Client: What is the target?

Consultant: It is large ribosomal subunit protein uL10 from Acidobacteriota, or possibly one domain of it. The site is a largely hydrophobic, mostly helical surface with a few charged side chains.

Client: These are the sequences.

Target: MPLMRSEKDRLIEHYQQSMAAAPHAFLVDYKGITVNQDVDLRARIREVGGSYEVVKNRLALRAIDGKALAQLKDQFVGPTAVAYADDPVALAKVLTGFAKEVPKLELKGGVVEGATIAAEQIKDIAMLPSREELIAKLLFLLQSPITRFVRGLAAIPQQLVVVLDQIAKQREAAGGQ

Starting minibinder: MSEREREREREIAIARRFIRLTKRMIKEAKRKRERASIEFVRRVYRENIELLKEFNRIAKRELRELLRE

Predicted complex (target, then binder):
Amino acid sequence: MPLMRSEKDRLIEHYQQSMAAAPHAFLVDYKGITVNQDVDLRARIREVGGSYEVVKNRLALRAIDGKALAQLKDQFVGPTAVAYADDPVALAKVLTGFAKEVPKLELKGGVVEGATIAAEQIKDIAMLPSREELIAKLLFLLQSPITRFVRGLAAIPQQLVVVLDQIAKQREAAGGQ
Amino acid sequence: MSEREREREREIAIARRFIRLTKRMIKEAKRKRERASIEFVRRVYRENIELLKEFNRIAKRELRELLRE
Repeated sequence: MPLMRSEKDRLIEHYQQSMAAAPHAFLVDYKGITVNQDVDLRARIREVGGSYEVVKNRLALRAIDGKALAQLKDQFVGPTAVAYADDPVALAKVLTGFAKEVPKLELKGGVVEGATIAAEQIKDIAMLPSREELIAKLLFLLQSPITRFVRGLAAIPQQLVVVLDQIAKQREAAGGQ
Repeated sequence: MSEREREREREIAIARRFIRLTKRMIKEAKRKRERASIEFVRRVYRENIELLKEFNRIAKRELRELLRE
């Protein structure tokens, strides 16, 4: 059913304030994924703080004018959805992992920090270790009292403090290693 | 050998192994940074290298303290 003019204007404004304003975005073709797969994909994206939206291409093209996503304007053809987030590594991991499980999901490309990313380059972003993952790996390999090393670190994000606390609790539960 | 001496030797061995590990990880991350074509990817590796260097420095300090007895 065609949209009323006021509905088109609201949707364009929504795109302008959402995906077009996001620092990182990836385009996918969702043709052929099942309802259960779509629900699963949306849940995984939400878990990493991302957003996922099927877009009306002609309205999306108007919304991205003058924005970084305009560099991908030729990719807004056919069934198109936009995933966007503040953390492009976590989002890329979700999308590439899901596409492996469900090959019908096709990556079309993206924008990261204003730069165009080809579809095949998204996996290079997905392979990056997060800072939290790197710290957790290092502390696990260290096998020593975490407190001494935490005091030596220059700056620790609050979310890493939570990870470090969980590691300390696991070591206590394992018999005071 | 006392239990305290055994624990100290274990801690020294852990610190030495960790210093070698972080040094190897830094070298690997530098190589990956040089090969990366995406500026975002290069920046993330640079940040990871700085974090690894910090862990390496802390481990070296702990090793020096352990060796002083």

How do they fit together?

Consultant: The binder's first helix lies against the target's Leu138, Leu141 and Leu142, and its second runs from around Val112 past Leu128 to Phe149. Every residue I number above 69 is the target's; the rest are the binder's. All structures and outcomes here are computer predictions, with nothing measured.

Client: What happens with I14T, F18I, M25V and N48F?

Consultant: Predicted binding is far weaker. Originally Phe18 and Met25 cover the target's Leu138, Asn48 meets Leu134, and Ile14 grazes Leu142. The variant cannot be placed reliably, so there are no new contacts to compare, and no single mutation can be blamed.

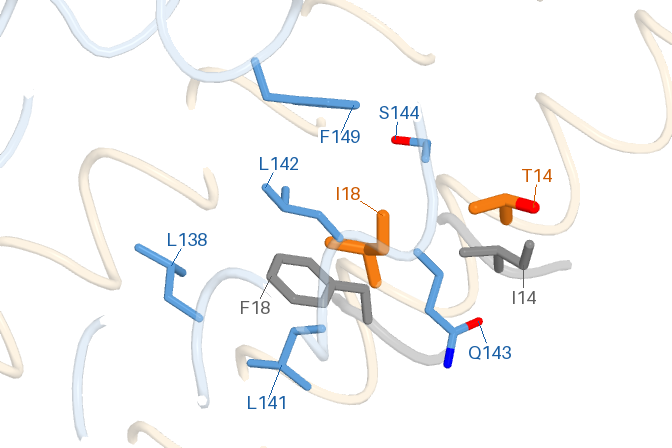
F18I and I14T near Leu138, Leu142 and Phe149, with old side chains in gray, new ones in orange and target residues in blue. Each close-up shows one of several predicted models, with close polar atoms joined by dashes; a bond that most other predictions lack is treated as absent in the text.

Client: And F18E with V44K?

Consultant: Computed binding stays about level, so we keep the starting design. Glu18 gives up Leu138 but gains a hydrogen bond to Ser144 and a salt bridge with Arg148, perhaps a fair exchange. Lys44 touches Leu128 as valine does, plausibly through its hydrocarbon stem.

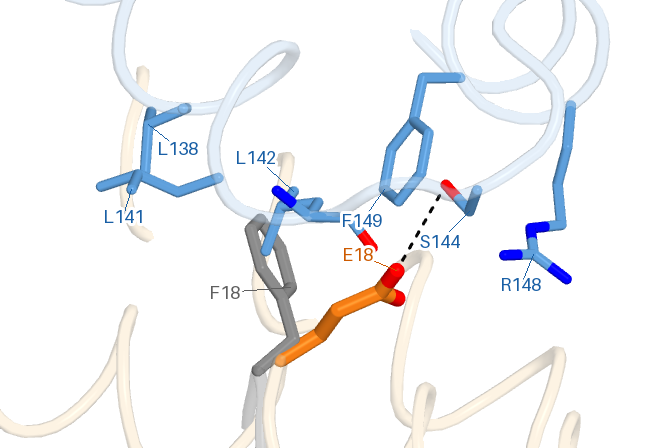
F18E beside the target's Leu138, Ser144 and Arg148.

Client: How about R10F and L51I?

Consultant: Predicted binding hardly moves, and neither is kept. Position 10 has no lasting contact either way. Ile51 retains Arg131 and adds Leu134, but lost contacts at the binder's Phe55 and Glu62 may offset that.

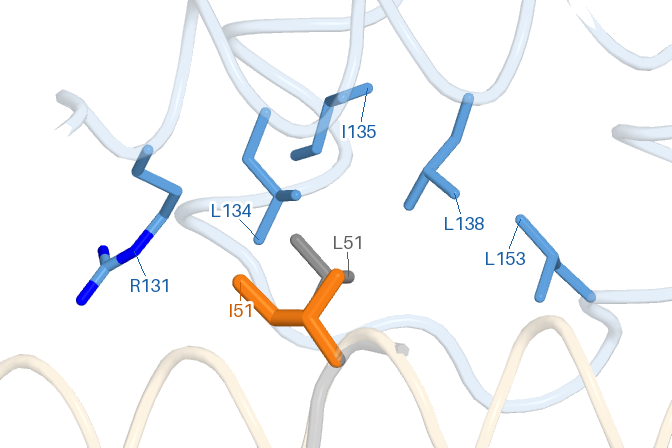
L51I beside the target's Arg131 and Leu134.

Client: What do S37N and V41A do?

Consultant: They leave computed binding much the same and are dropped. Asn37 only brushes Gln121, like the serine. The smaller Ala41 keeps Leu128 but loses Ile125, which the binder's Ile38 picks up, possibly compensating.

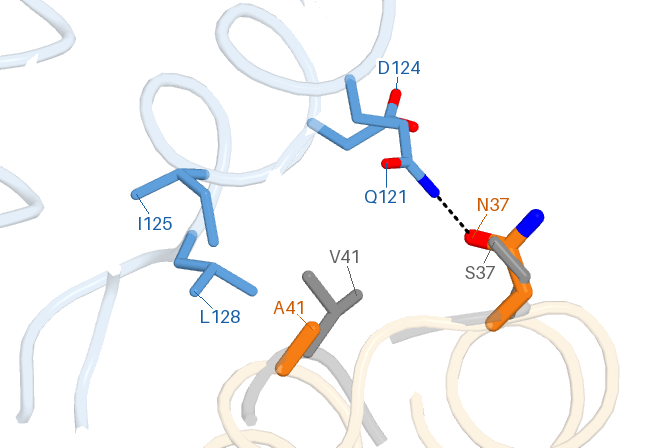
V41A and S37N near the target's Gln121, Ile125 and Leu128.

Client: What about R17F, N48I, I58Y and E62W?

Consultant: Computed binding goes down sharply. Phe17 finds no stable partner, and position 48 moves from Leu134 to Pro129. Tyr58 and Trp62 both lean on Leu142, abandoning contacts around Phe149 and Leu153, including the salt bridge to Arg148. The bulky rings may disturb how the helix sits.

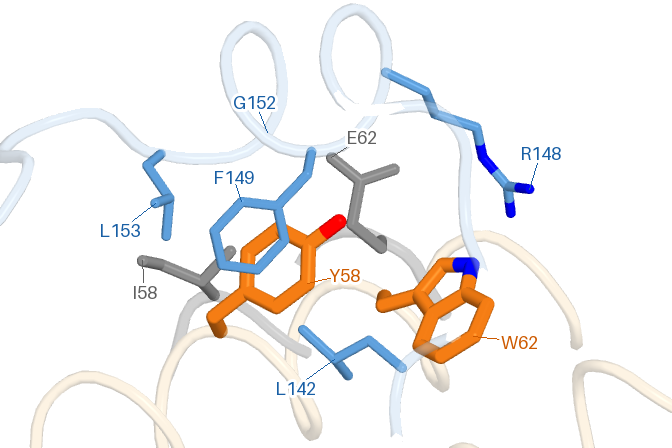
I58Y and E62W with the target's Leu142, Arg148, Phe149 and Leu153.

Client: Suppose we make R10Q, E11L and F40W.

Consultant: That variant is predicted to bind much more weakly, with no dependable placement. Arg10 and Glu11 have little contact to lose, whereas Phe40 nestles among Pro88, Val89, Val112, Glu113 and Leu128. Tryptophan may be too large there, though it is not tested alone.

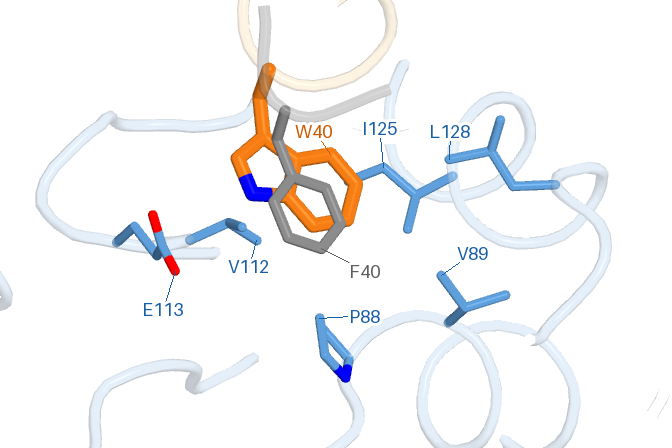
F40W among the target's Pro88, Val112, Glu113 and Leu128.

Client: And E11Q with R43L?

Consultant: Predicted binding is essentially unchanged, so the starting design stays. Gln11 loses a faint touch on Arg148, and Leu43 cannot form arginine's salt bridge with Glu113. That bridge seems dispensable here, although new contacts from the binder's Ile14 and Phe18 could mask a cost.

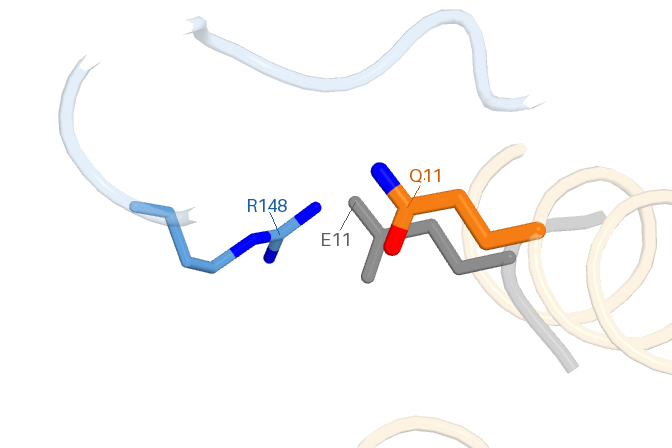
E11Q near the target's Arg148.

Client: How do R17S, F40Y and Y45F fare?

Consultant: Computed binding holds steady, and none is adopted. Ser17 loses a slight contact with Leu141. Tyr40 keeps phenylalanine's neighbors except Val89, and Phe45 still rests on Leu128, suggesting that a hydroxyl matters little on either ring.

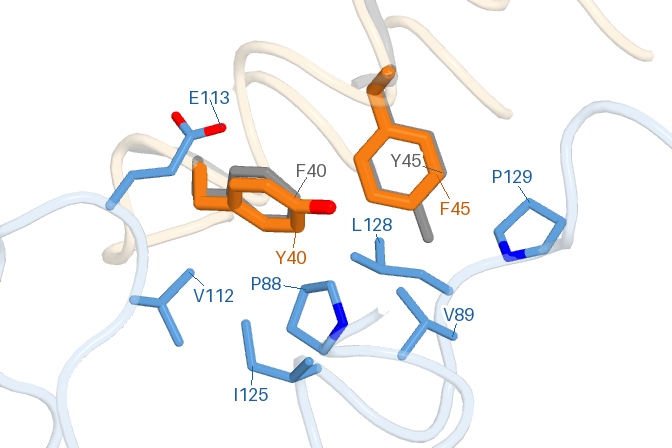
F40Y and Y45F near the target's Pro88, Val112 and Leu128.

Client: What about E9L and F40L?

Consultant: Predicted binding is stronger, making this the best design so far, and both mutations carry forward. Position 9 stays off the target. Leu40 keeps Pro88, Val112 and Glu113 while releasing Val89 and Leu128; elsewhere, Phe18 gains Leu141 and Ile38 gains Ile125. A smaller hydrophobic side chain may let the binder settle better, but Leu9 could also help by favoring the helix.

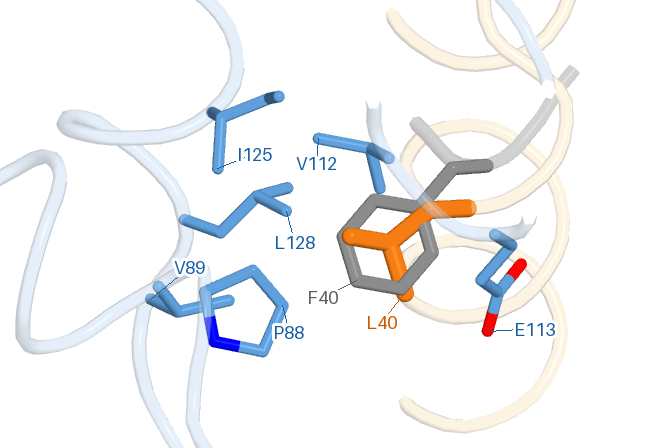
F40L among the target's Pro88, Val112 and Glu113.

Client: On that design, what do R24E, N48S and L51F do?

Consultant: Computed binding goes down. Position 24 remains out of contact, and Phe51 meets the same Arg131, Leu134 and Ile135 as leucine. The shorter Ser48 only skims Pro129 and Leu134, where asparagine rests firmly on Leu134, so lost reach is one plausible cause.

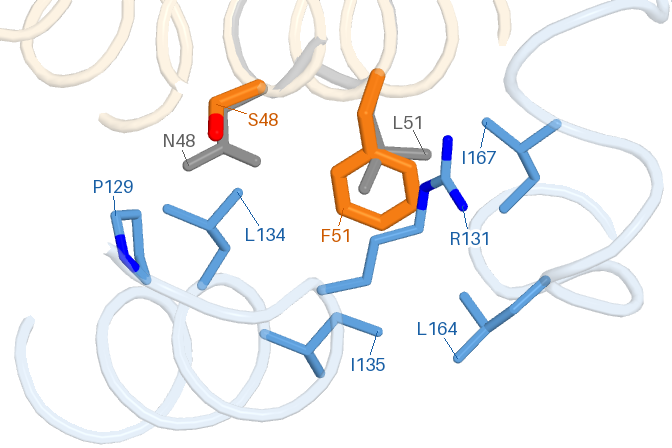
L51F and N48S near the target's Pro129, Arg131 and Leu134, with the old binder overlaid on the new pose.

Client: And M25V, E54W and F55Y?

Consultant: The variant is predicted to bind more weakly. Val25 still touches Leu138, while position 54 trades Leu153 for Ile156. Tyr55 leaves phenylalanine's hydrophobic cluster, including Leu138, Leu142 and Phe149, for Ile135, Ile156 and Pro157. Its hydroxyl may suit that cluster poorly, or Trp54 may displace it.

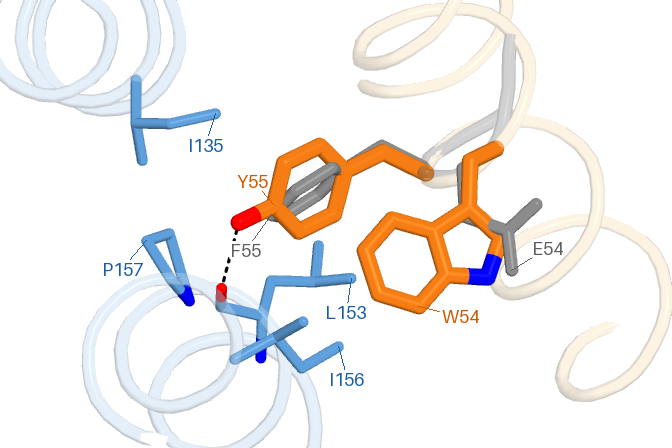
F55Y and E54W near the target's Ile135, Ile156 and Pro157, with the old binder overlaid on the new pose.

Client: What happens with L40K, V44I and E47M?

Consultant: Predicted binding is much weaker, and the binding geometry becomes uncertain. Beforehand, Val44 touches Leu128 and Glu47 grazes Arg131. I suspect Lys40, which puts a charge where leucine meets the nonpolar Pro88 and Val112, despite Glu113 nearby. Its effect is not isolated, however.

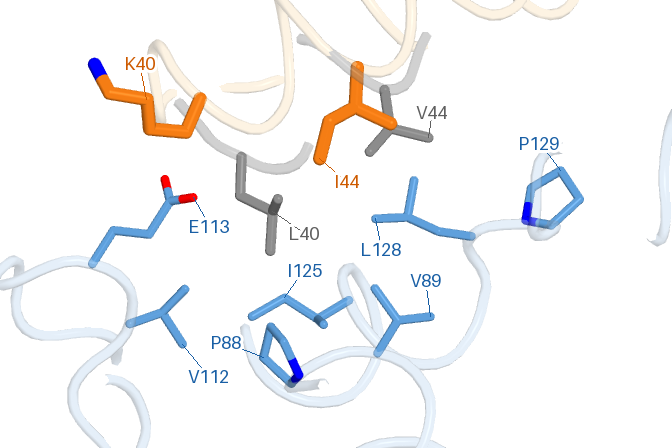
L40K and V44I near the target's Pro88, Val112 and Leu128, with the variant overlaid on the earlier pose.

Client: How about V41I, R43Y, L51W and E54I?

Consultant: Computed binding falls steeply, leaving no trustworthy arrangement to inspect. The original residues contact Ile125 and Leu128, Glu113, the Leu134 patch, and Leu153, respectively. Crowding by Trp51 is conceivable, but the contacts cannot settle it.

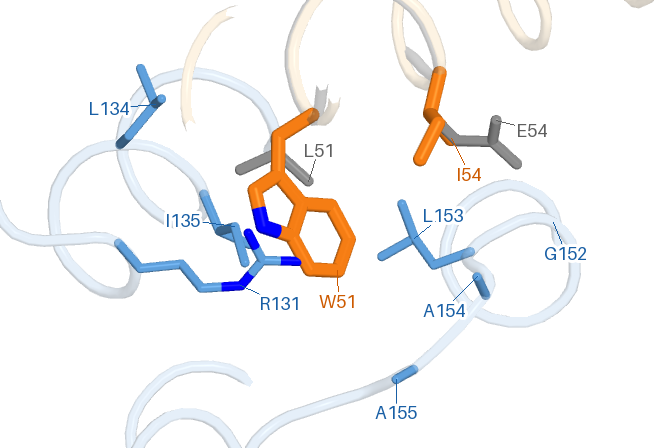
L51W and E54I near the target's Arg131, Leu134 and Leu153, with the variant overlaid on the earlier pose.

Client: And L51F, F55I, I58A and E62Q?

Consultant: Predicted binding is about the same, so these are not kept. The binder shifts: Phe51 lacks leucine's contact with Leu134, Ile55 leaves the Leu138 cluster for Leu160, Ala58 makes only glancing contacts, and Gln62 loses the Arg148 salt bridge. The first helix may compensate, as Glu7 pairs with Arg148 and Ile14 and Ala15 reach Phe149.

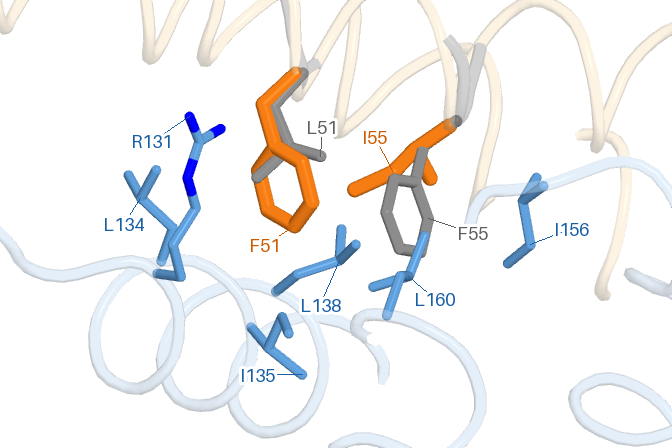
L51F and F55I near the target's Arg131, Ile135 and Leu160, with the old binder overlaid on the new pose.

Client: What do F18L, S37T and E62R do?

Consultant: Computed binding goes down. Thr37 preserves serine's hydrogen bond to Gln121. Leu18 keeps Leu142 but exchanges Leu138 and Leu141 for Phe149, and Arg62 forfeits glutamate's contacts with Arg148 and Phe149. With Leu51 and Phe55 also losing contacts, the fit may be looser in this arrangement.

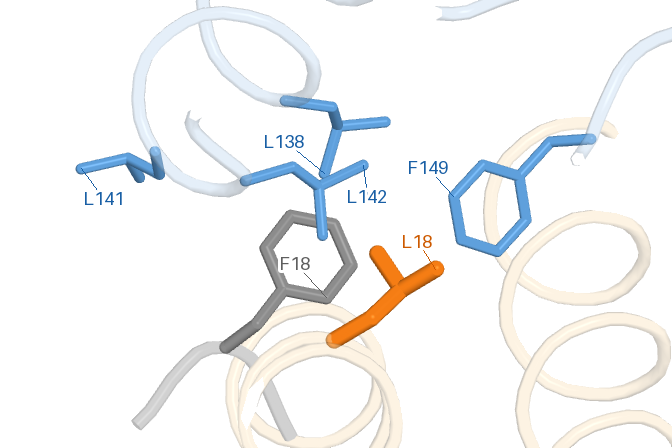
F18L beside the target's Leu138, Leu142 and Phe149.

Client: What about R17L, V44G, L51F and E62R?

Consultant: This variant is predicted to bind more tightly and becomes the best design so far, with all four retained. Leu17 reaches Leu142, where arginine has no lasting contact. Gly44 nearly lets go of Leu128, Phe51 keeps Arg131 and Leu134, and Arg62 again loses the salt bridge. The binder repositions, bringing Met25 to Leu134 and Tyr45 to Pro129, while Asn48 hydrogen-bonds to Pro129's backbone. Leucine's nonpolar contact and the room left by glycine may both help.

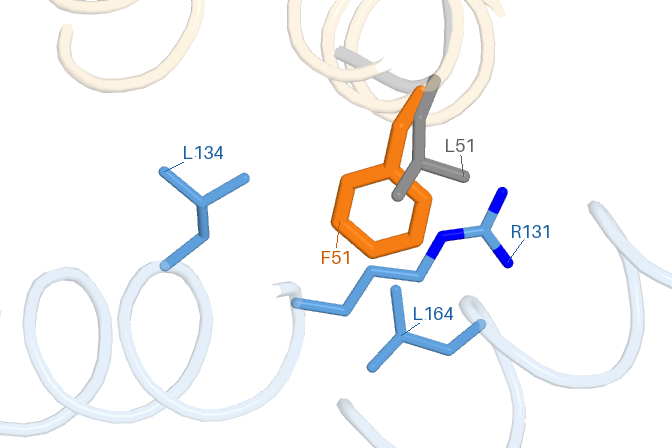
L51F beside the target's Arg131 and Leu134, with the old binder overlaid on the new pose.

Client: From there, what do F18L, R24E and F55I do?

Consultant: Computed binding goes up, and all three are kept. As the binder shifts again, position 18 moves from Leu142 to Leu138. Ile55 only brushes Leu138 and Val163, where phenylalanine lies against Leu138 and Leu160, and position 24 stays clear of the target. The contacts do not readily explain the gain. Each mutation also appears in an earlier variant that fails to improve, so context probably matters.

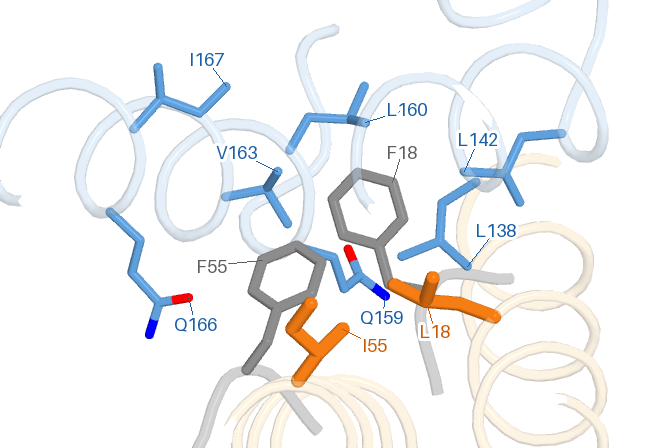
F55I and F18L near the target's Leu138, Leu142, Leu160 and Val163.

Client: Which design is best overall?

Consultant: That one, combining E9L, R17L, F18L, R24E, F40L, V44G, L51F, F55I and E62R. Its predicted binding is far stronger than the starting design's, and its interface is modelled with confidence.

Final design: MSERERERLREIAIARLLIRLTKEMIKEAKRKRERASIELVRRGYRENIEFLKEINRIAKRRLRELLRE

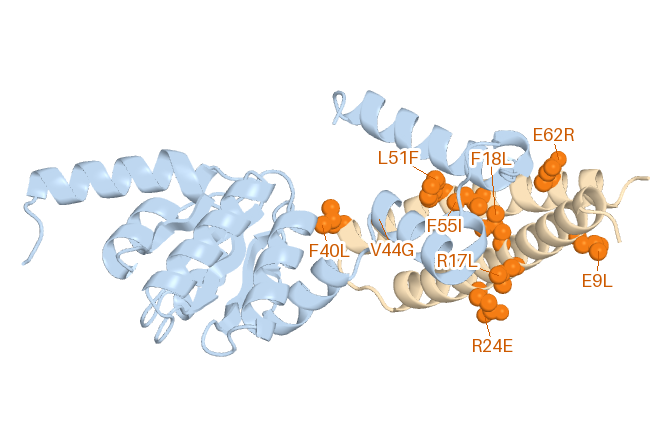
The final complex, with the target in pale blue, the binder in pale orange and side chains that differ from the start as orange spheres.

Client: So what does this target want from a binder?

Consultant: The predictions favor aliphatic side chains along the target's Leu138, Leu141 and Leu142, supplied by binder Leu17, Leu18, Leu21 and Met25, with Thr22 alongside. They favor a medium hydrophobic residue at 40 against Pro88 and Val112, with Ile38 and Val41 covering Ile125. Rings at 45 and 51 sit over Leu128 and Leu134, respectively, and a small residue at 44 may give them room. Among polar contacts, Ser37 bonds to Gln121, Arg43 pairs with Glu113, and Asn48 bonds to the backbone of Pro129. The Arg148 salt bridge appears optional.

The predictions argue against tryptophan or lysine at 40, tryptophan at 51, large rings at 54, 58 and 62, valine at 25, and replacing Asn48. Each occurs only alongside other mutations in variants with weaker predicted binding, so treat them as cautions.